# Minibinder design against a Rieske domain-containing protein from Bergeyella cardium

Target sequence: MSCFPKQYINFNLDLNFPSYNSLQHAGNWLYIDIDGSGTKGVIIYNKGTEFKIYDRNAPHLCPDENTTLEVIRDSSGFNKIHCKKDNSEWLLETGEPLKNTQVPPKTYRYTFENNILTVYN

Starting binder sequence: NNDSEEKKDSKLAALIKTLEELVNRALKKSKDENLRRRLRRKLERLKEAFKEGDYDALRDAFLMVLVFLEDNFGVSASVIRVFKRALTEILDN

Here is the predicted structure of the unmutated complex.
Amino acid sequence: MSCFPKQYINFNLDLNFPSYNSLQHAGNWLYIDIDGSGTKGVIIYNKGTEFKIYDRNAPHLCPDENTTLEVIRDSSGFNKIHCKKDNSEWLLETGEPLKNTQVPPKTYRYTFENNILTVYN
Amino acid sequence: NNDSEEKKDSKLAALIKTLEELVNRALKKSKDENLRRRLRRKLERLKEAFKEGDYDALRDAFLMVLVFLEDNFGVSASVIRVFKRALTEILDN
């Protein structure tokens, strides 16, 4: 029932490389927009016990130039996922919807071995 | 001094606003009017403690909202932990 785009997700990140090194540490996140990361890229967050990998397409909206999900940090120190189209928000750490949506962001499976993060759907 | 407390209060206001958004989402999903009324009352007590500037009462009221959400509205322990950590970081600095 959703106009969510068909996504092909298949990529590797070597976290020993400087561009990705910060993802080794709990609390850090990056935008990844490379071949195999989908139509708008992904947010990768190190939760400490696991990675959370969120598609940057808003899960509840048809895609346009204003539906790319962004990470913001509010004045209380929360990292949230935010969509500029409707001001929908989610907790970055869990994907829990907070505002203007009941649907969590789309997530992807991964393996993590020898500091190589492999993300796929 | 004054700037430090003003910044702490600004952070607390933002945190309470985020908690209120979670509460509103939980209220929207529930048809149990007794639980809904009790949750609204707990949120109002938190807002009152904030207006009074009583940080001990605020901490207690905040935690009571969180416990009630977890016990009665199915909010996961990991979400509760995120809010507890945020509150502690603001109040202990």

All structures and effects described here are computed by a prediction model, not measured, and real binding may differ.

## 1. Position 21

With binder glutamate 21 mutated to glycine, predicted binding comes out much weaker than for the baseline, which at this point is the starting design. Glu21, in helix 1, rests against target Lys99 and lies near the like-charged target Glu89. Glycine removes that possible repulsion, but also gives up the lysine contact and tends to loosen a helix. The mutant has no reliable placement on the target and is dropped.

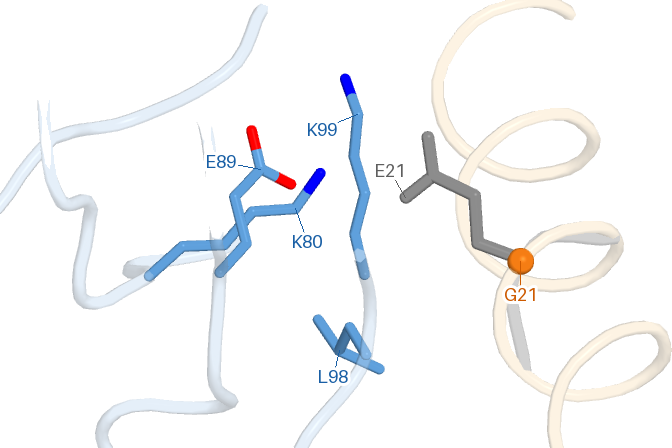
Glutamate 21 to glycine, overlaid on the baseline pose near target Lys80, Glu89, Leu98 and Lys99, with the old side chain gray, the new one orange and target residues blue. Here and below, any dashes link polar atoms that lie close in one sampled model; a bond that most other predictions lack is treated as absent in the text.

## 2. Position 25

I read arginine 25 to phenylalanine as a large loss for predicted binding. From helix 1, Arg25 forms a salt bridge with target Glu96 and hydrogen bonds to target Gln102 and the Pro97 backbone. A rigid aromatic ring can make none of these bonds and may fit this loop poorly. The model cannot dock the mutant convincingly, so the baseline stands.

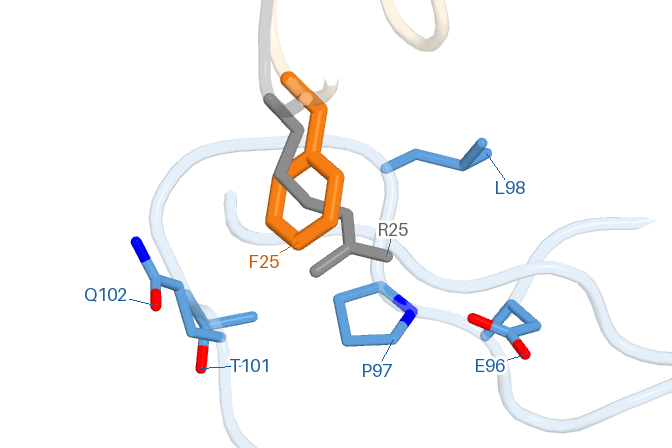
Arginine 25 to phenylalanine beside target Glu96, Pro97, Leu98 and Gln102.

## 3. Position 86

Mutating alanine 86 to valine makes the binder a better predicted partner for the target. Ala86, in helix 4, touches target Phe78; valine keeps that contact and also reaches target Ser76. Its two extra methyl groups probably fill space beside the aromatic ring. This mutant becomes the baseline.

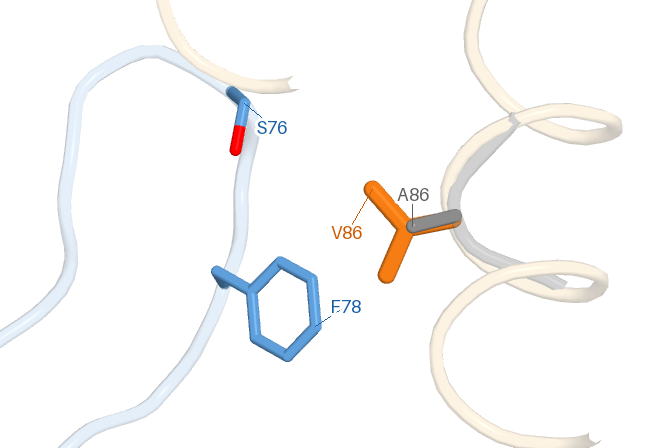
Alanine 86 to valine beside target Ser76 and Phe78.

## 4. Positions 11 and 25

The binder bearing lysine 11 to tyrosine and arginine 25 to lysine is expected to stick far less well than the baseline. Lys11, in helix 1, lies against target Ser76, while Arg25 pairs with target Glu96 and leans on Pro97. Lysine retains the charge at 25 but has less reach and fewer hydrogen-bond donors, and tyrosine adds a ring at 11. Either could explain why no dependable pose emerges, and neither is kept.

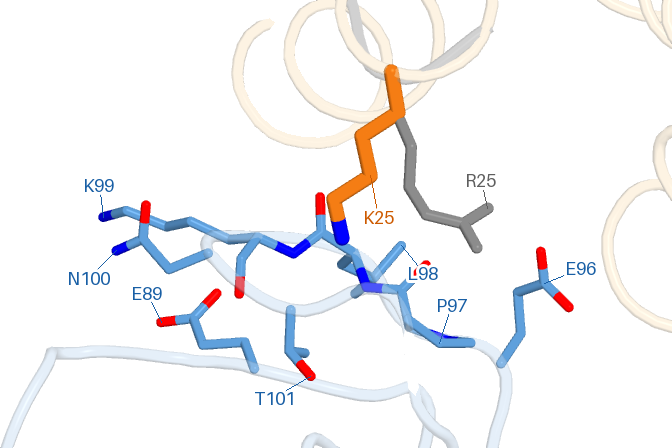
Arginine 25 to lysine, overlaid on the baseline pose near target Glu96, Pro97 and Leu98.

## 5. Positions 82 and 85

For valine 82 to phenylalanine with arginine 85 to lysine, predicted affinity is down. Both sit in helix 4. Phe82 retains valine's contacts with target Phe78 and Glu93 and adds Leu91, but Lys85 does not sustain arginine's salt bridge to Glu93.

Binder Leu22 gains a contact with target Glu96, while binder Val79, Phe83 and Ile90 lose theirs with target Leu91, Phe78 and Ser76, respectively. The larger ring may be levering the helix away, though the missing salt bridge could also be responsible. The baseline stays.

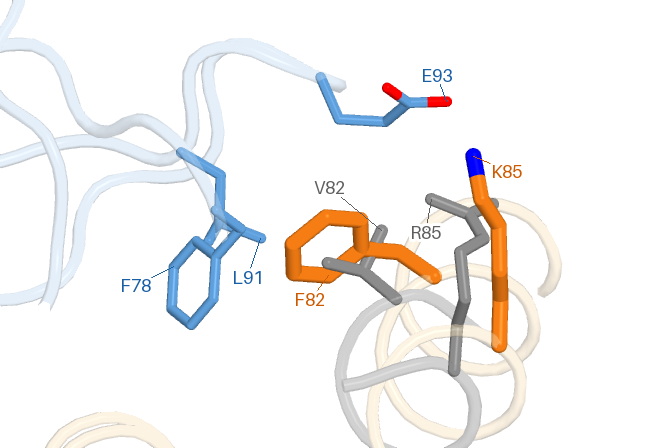
Valine 82 to phenylalanine and arginine 85 to lysine beside target Phe78, Leu91 and Glu93.

## 6. Positions 25 and 79

Introducing arginine 25 to isoleucine and valine 79 to threonine greatly raises predicted affinity. Ile25 gives up the salt bridge to target Glu96 and lies against target Pro97 and Leu98, a nonpolar surface that suits it. In helix 4, Thr79 preserves valine's packing against target Leu91 and Glu96, while its hydroxyl adds hydrogen bonds to Thr94 and Glu96.

Binder Lys29, Val82 and Phe83 pick up contacts with target Gln102, Leu91 and Leu98, respectively, although binder Thr18 stops packing against target Lys80. The mutations look complementary, with threonine supplying the polar partner that Glu96 loses, but their shares of the gain cannot be separated. Both enter the baseline.

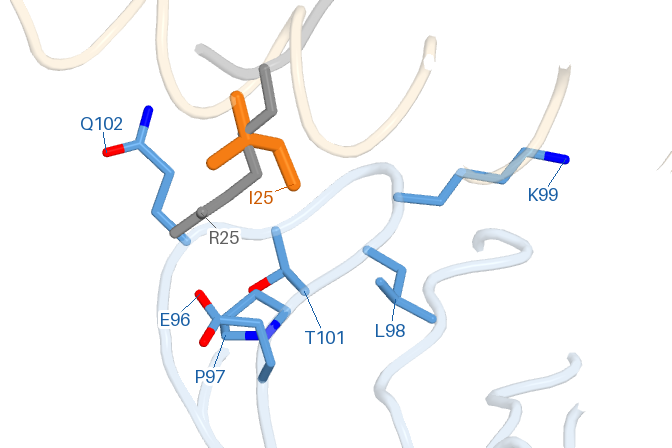
Arginine 25 to isoleucine beside target Glu96, Pro97, Leu98 and Gln102.

## 7. Positions 14 and 72

With alanine 14 to valine and asparagine 72 to aspartate, computed binding comes out stronger than for the baseline. Ala14, in helix 1, only grazes target Ser75 and Ser76, whereas valine settles against Asp74 and Ser76. Binder Val86 meanwhile loses its contact with that serine. Position 72, in helix 3, has no lasting target contact in either form, so the fuller packing at 14 is the likelier explanation, though unproven. Both mutations carry forward.

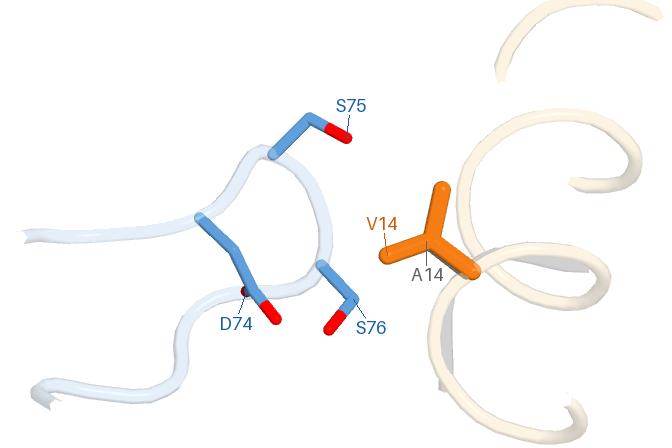
Alanine 14 to valine beside target Asp74, Ser75 and Ser76.

## 8. Position 29

As I see it, lysine 29 to arginine leaves predicted binding about where it was. This helix 1 residue exchanges a contact with target Gln102 for a salt bridge to target Glu96. An exposed ion pair often gains little over the same charges in water, which may explain the even trade. The baseline keeps Lys29.

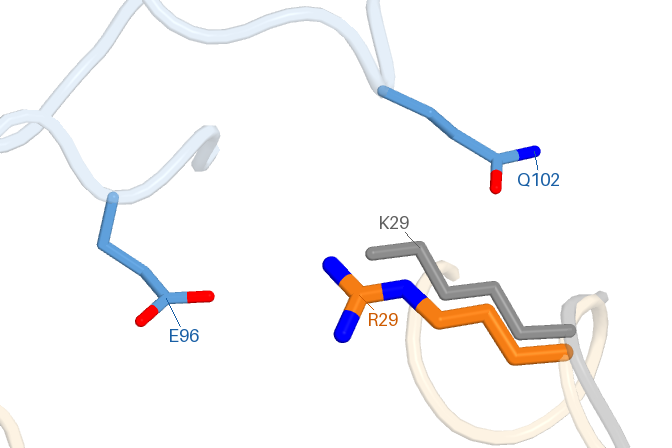
Lysine 29 to arginine beside target Glu96 and Gln102.

## 9. Positions 11, 79 and 86

Together, lysine 11 to tyrosine, threonine 79 to glutamine and valine 86 to methionine make the binder much worse at binding in the model. The mutant finds no credible pose. Glutamine may be too long to reproduce the hydrogen bonds from Thr79 to target Thr94 and Glu96, methionine may crowd target Phe78, and tyrosine again replaces the lysine at target Ser76. The cause cannot be narrowed further, and all three are discarded.

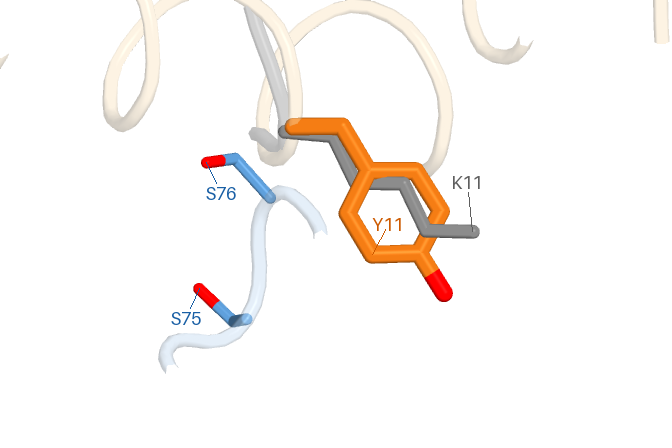
Lysine 11 to tyrosine, overlaid on the baseline pose near target Ser75 and Ser76.

## 10. Positions 83 and 85

The binder carrying phenylalanine 83 to methionine and arginine 85 to glutamate is predicted to hold the target far more weakly than the baseline. Phe83 spans target Phe78 and Leu98 from helix 4, but methionine reaches only Phe78. Glu85 forfeits the salt bridge and brings a negative charge to the position facing target Glu93. Binder Leu22 also leaves target Glu96, and binder Glu21 moves away from target Glu89. Poorer packing and charge matching could both contribute, and the baseline is unchanged.

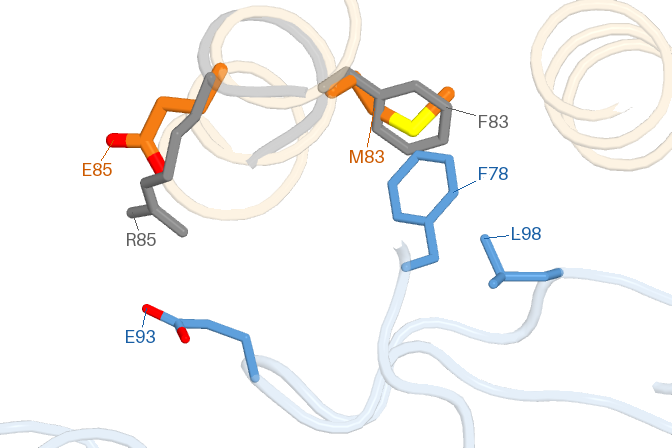
Phenylalanine 83 to methionine and arginine 85 to glutamate beside target Phe78, Glu93 and Leu98.

## 11. Positions 79 and 82

For threonine 79 to lysine with valine 82 to asparagine, predicted affinity drops sharply. Both original residues pack against target Leu91, and Val82 also meets target Phe78 and Glu93. Lysine might seem a match for target Glu96, but it probably cannot fit where the short threonine makes its hydrogen bonds, and asparagine puts a polar amide against nonpolar groups. The docking becomes uncertain and the mutant is set aside.

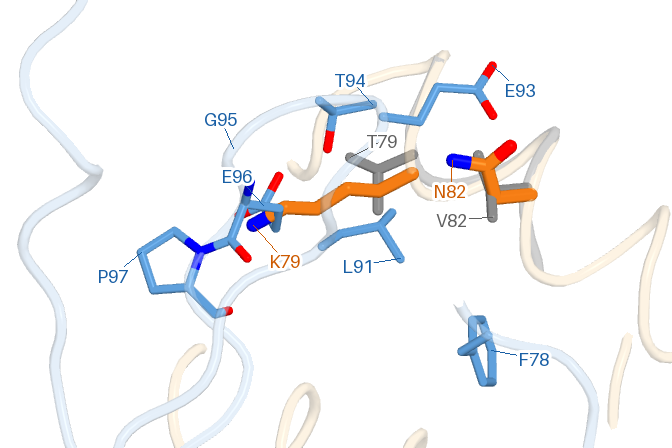
Threonine 79 to lysine and valine 82 to asparagine, overlaid on the baseline pose near target Phe78, Leu91, Glu93, Thr94 and Glu96.

## 12. Positions 15, 83 and 86

Introducing leucine 15 to phenylalanine, phenylalanine 83 to asparagine and valine 86 to isoleucine greatly lowers expected affinity. All three positions touch target Phe78, with 15 approaching from helix 1. The mutations enlarge two of these side chains and make the third small and polar, plausibly spoiling the fit around the ring. No trustworthy pose remains to show which matters most, and none is retained.

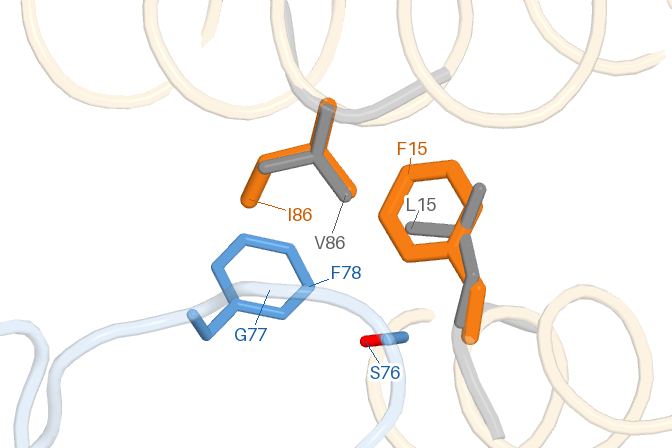
Valine 86 to isoleucine and leucine 15 to phenylalanine, overlaid on the baseline pose near target Ser76, Gly77 and Phe78.

## 13. Positions 18 and 82

With threonine 18 to methionine and valine 82 to methionine, modelled binding comes out far below the baseline. Thr18, in helix 1, nestles against target Phe78 and Leu98 and hydrogen bonds to target Lys80. Methionine lacks the hydroxyl, and both replacements are longer than the branched residues they displace, so crowding around Phe78 is plausible. The model cannot place the mutant with confidence, and the baseline holds.

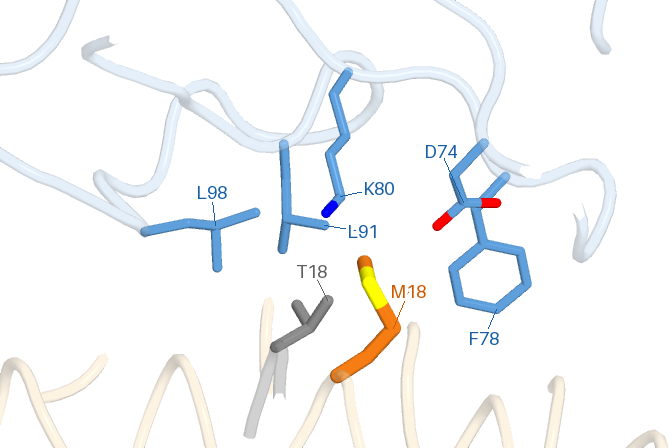
Threonine 18 to methionine beside target Phe78, Lys80 and Leu98.

## 14. Positions 21 and 46

I count glutamate 21 to glycine with leucine 46 to alanine as a large predicted loss. Gly21 escapes the like charge of target Glu89 but gives up target Lys99 and merely brushes Leu98. Position 46, in helix 2, has no steady target contact before or after, so any effect there is presumably through the binder's own fold. The pair is not adopted.

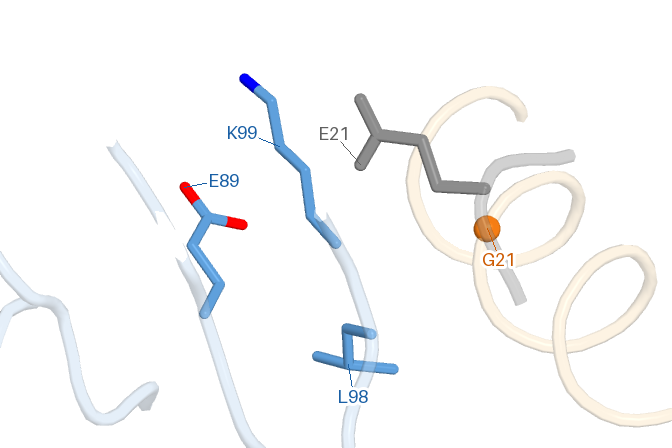
Glutamate 21 to glycine beside target Glu89, Leu98 and Lys99.

## 15. Positions 11, 15 and 76

Mutating binder lysine 11 to proline, leucine 15 to glutamine and serine 76 to threonine makes predicted binding worse. Pro11 only skims target Ser75 and Ser76, where lysine packed against the latter, and proline may disturb helix 1. Gln15 still meets target Phe78, but with a more polar side chain. Binder position 76, in a loop, grazes target Glu96 either way, which points tentatively to the other two mutations. The baseline stays.

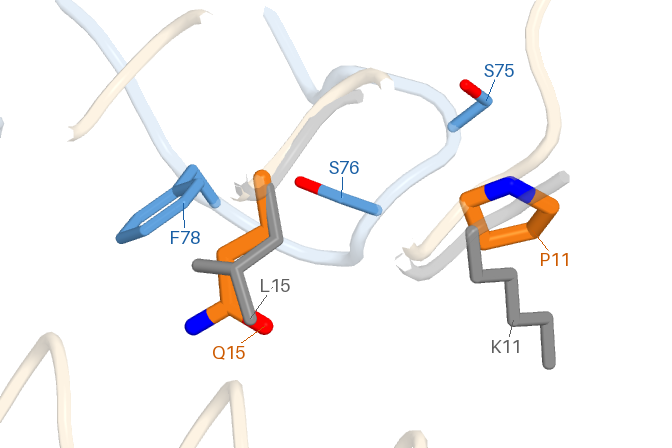
Leucine 15 to glutamine and lysine 11 to proline beside target Ser75, Ser76 and Phe78.

## 16. Positions 14 and 25

The binder bearing valine 14 to proline and isoleucine 25 to arginine is expected to stick less well than the baseline. Arg25 keeps the packing on target Pro97 and Leu98 and restores the Glu96 salt bridge and the hydrogen bonds to Gln102 and the Pro97 backbone. Pro14 touches target Ser76, as binder Val86 now does again, but loses target Asp74. Proline may strain the helix, or arginine's bonds may not repay the cost of shedding water. Neither mutation is kept.

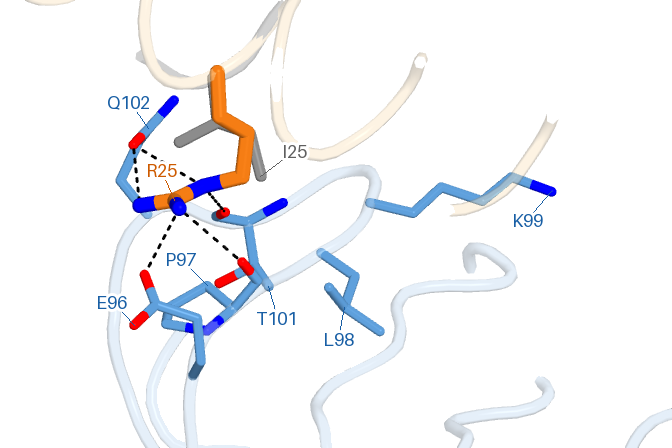
Isoleucine 25 to arginine beside target Glu96, Pro97, Leu98 and Gln102.

## 17. Positions 11, 14 and 22

For lysine 11 to threonine, valine 14 to histidine and leucine 22 to histidine, predicted affinity is far down. The binder shifts on the target, and positions 11 and 14 lose their hold on the region around target Ser76. His22, in helix 1, abandons leucine's contact with target Glu96 to lie against Ser76 and hydrogen bond to its backbone. Binder Thr79 loses its hydrogen bond to Glu96 as well. The new arrangement apparently cannot make up for these losses, and the baseline remains.

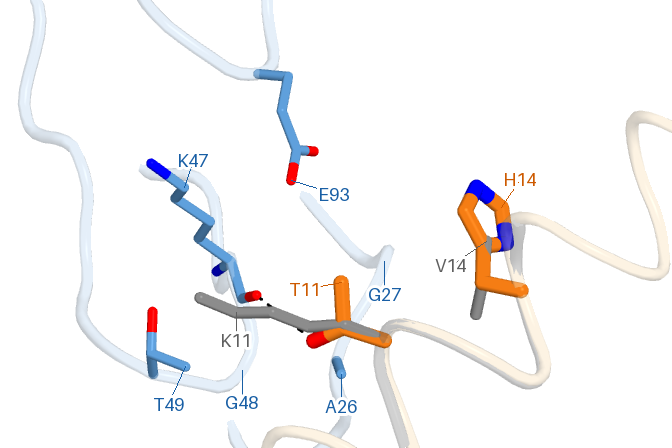
Valine 14 to histidine and lysine 11 to threonine, with the old binder overlaid on the new pose and target Ala26, Gly27, Lys47, Gly48, Thr49 and Glu93 drawn.

## 18. Positions 83 and 90

Introducing phenylalanine 83 to tyrosine and isoleucine 90 to threonine lowers computed affinity substantially. Tyr83 keeps target Phe78 but loses Leu98, perhaps because its hydroxyl is awkward in a nonpolar site. Further along helix 4, the smaller Thr90 hardly reaches target Ser76, which isoleucine packed against. Binder Glu21 and Ile25 also lose target Lys99 and Pro97, respectively, suggesting that the disturbance spreads to helix 1. Both mutations are dropped.

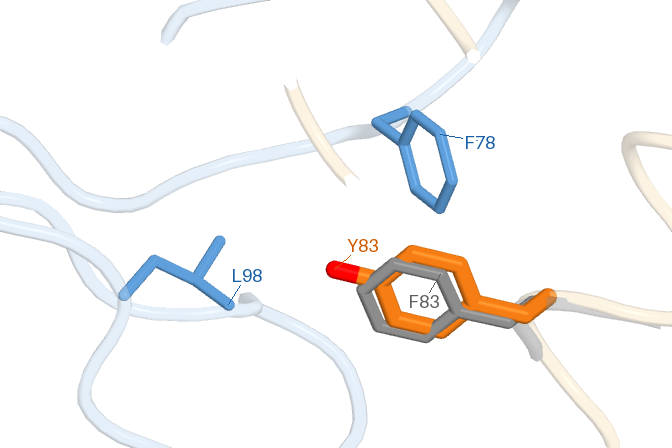
Phenylalanine 83 to tyrosine beside target Phe78 and Leu98.

## 19. Positions 2, 15 and 21

With asparagine 2 to leucine, leucine 15 to alanine and glutamate 21 to glycine, predicted binding comes out stronger than for the baseline. Position 2, at the start of helix 1, makes no steady target contact in either form. Ala15 only brushes target Ser76 and Phe78, where leucine packed on the ring. Gly21 grazes target Leu98, losing both the Lys99 contact and the like-charge pairing with Glu89. Binder Thr18 regains its packing against target Lys80.

Smaller side chains might let helix 1 seat differently, but the contacts do not really explain the gain. Gly21 fared badly alone and with Ala46, so charge relief is not a sufficient account. All three mutations carry forward.

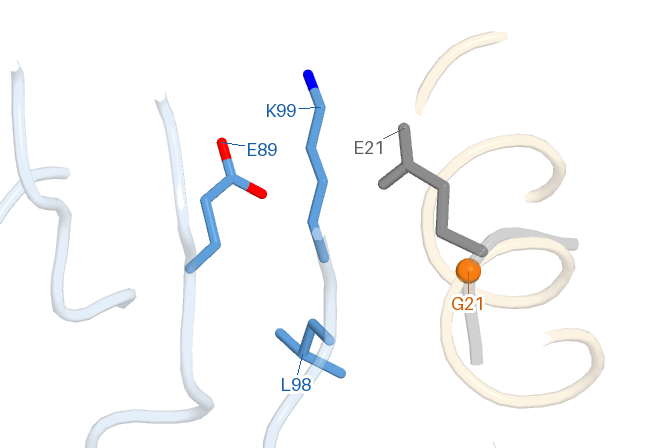
Glutamate 21 to glycine beside target Glu89, Leu98 and Lys99.

## The resulting design

Mutant 19 is the best design overall, with a confidently modelled interface and far stronger predicted binding than the starting binder.

Final binder sequence: NLDSEEKKDSKLAVAIKTLEGLVNIALKKSKDENLRRRLRRKLERLKEAFKEGDYDALRDAFLMVLVFLEDDFGVSASTIRVFKRVLTEILDN

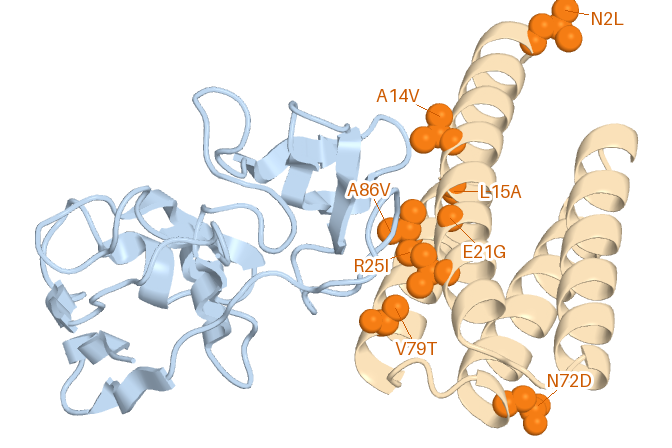
The whole final complex, with the target pale blue, the binder pale orange and side chains that differ from the start as orange spheres.

## What the target wants from a binder

The predictions favor a close nonpolar fit around target Phe78, Leu91, Pro97 and Leu98, supplied by helices 1 and 4. On the binder, that means compact valines at 82 and 86, phenylalanine at 83 to span Phe78 and Leu98, and aliphatic residues at 22 and 25. Binder Lys11, Val14 and Ile90 cover the edge around target Ser76.

The favored polar contacts come from binder Thr18 to target Lys80, binder Thr79 to target Thr94 and Glu96, and binder Arg85 to target Glu93. In the final model, binder Ser78 also hydrogen bonds to target Lys47. An added salt bridge from position 29 brings no evident benefit.

The predictions argue against longer or bulkier residues at binder positions 18, 79 and 82, phenylalanine at 25, replacing Phe83 or Arg85, and prolines in helix 1. Most of these warnings come from combined mutations, so individual blame is uncertain. Ala15 and Gly21 are favored only as a set with Leu2, and should not be assumed to help separately.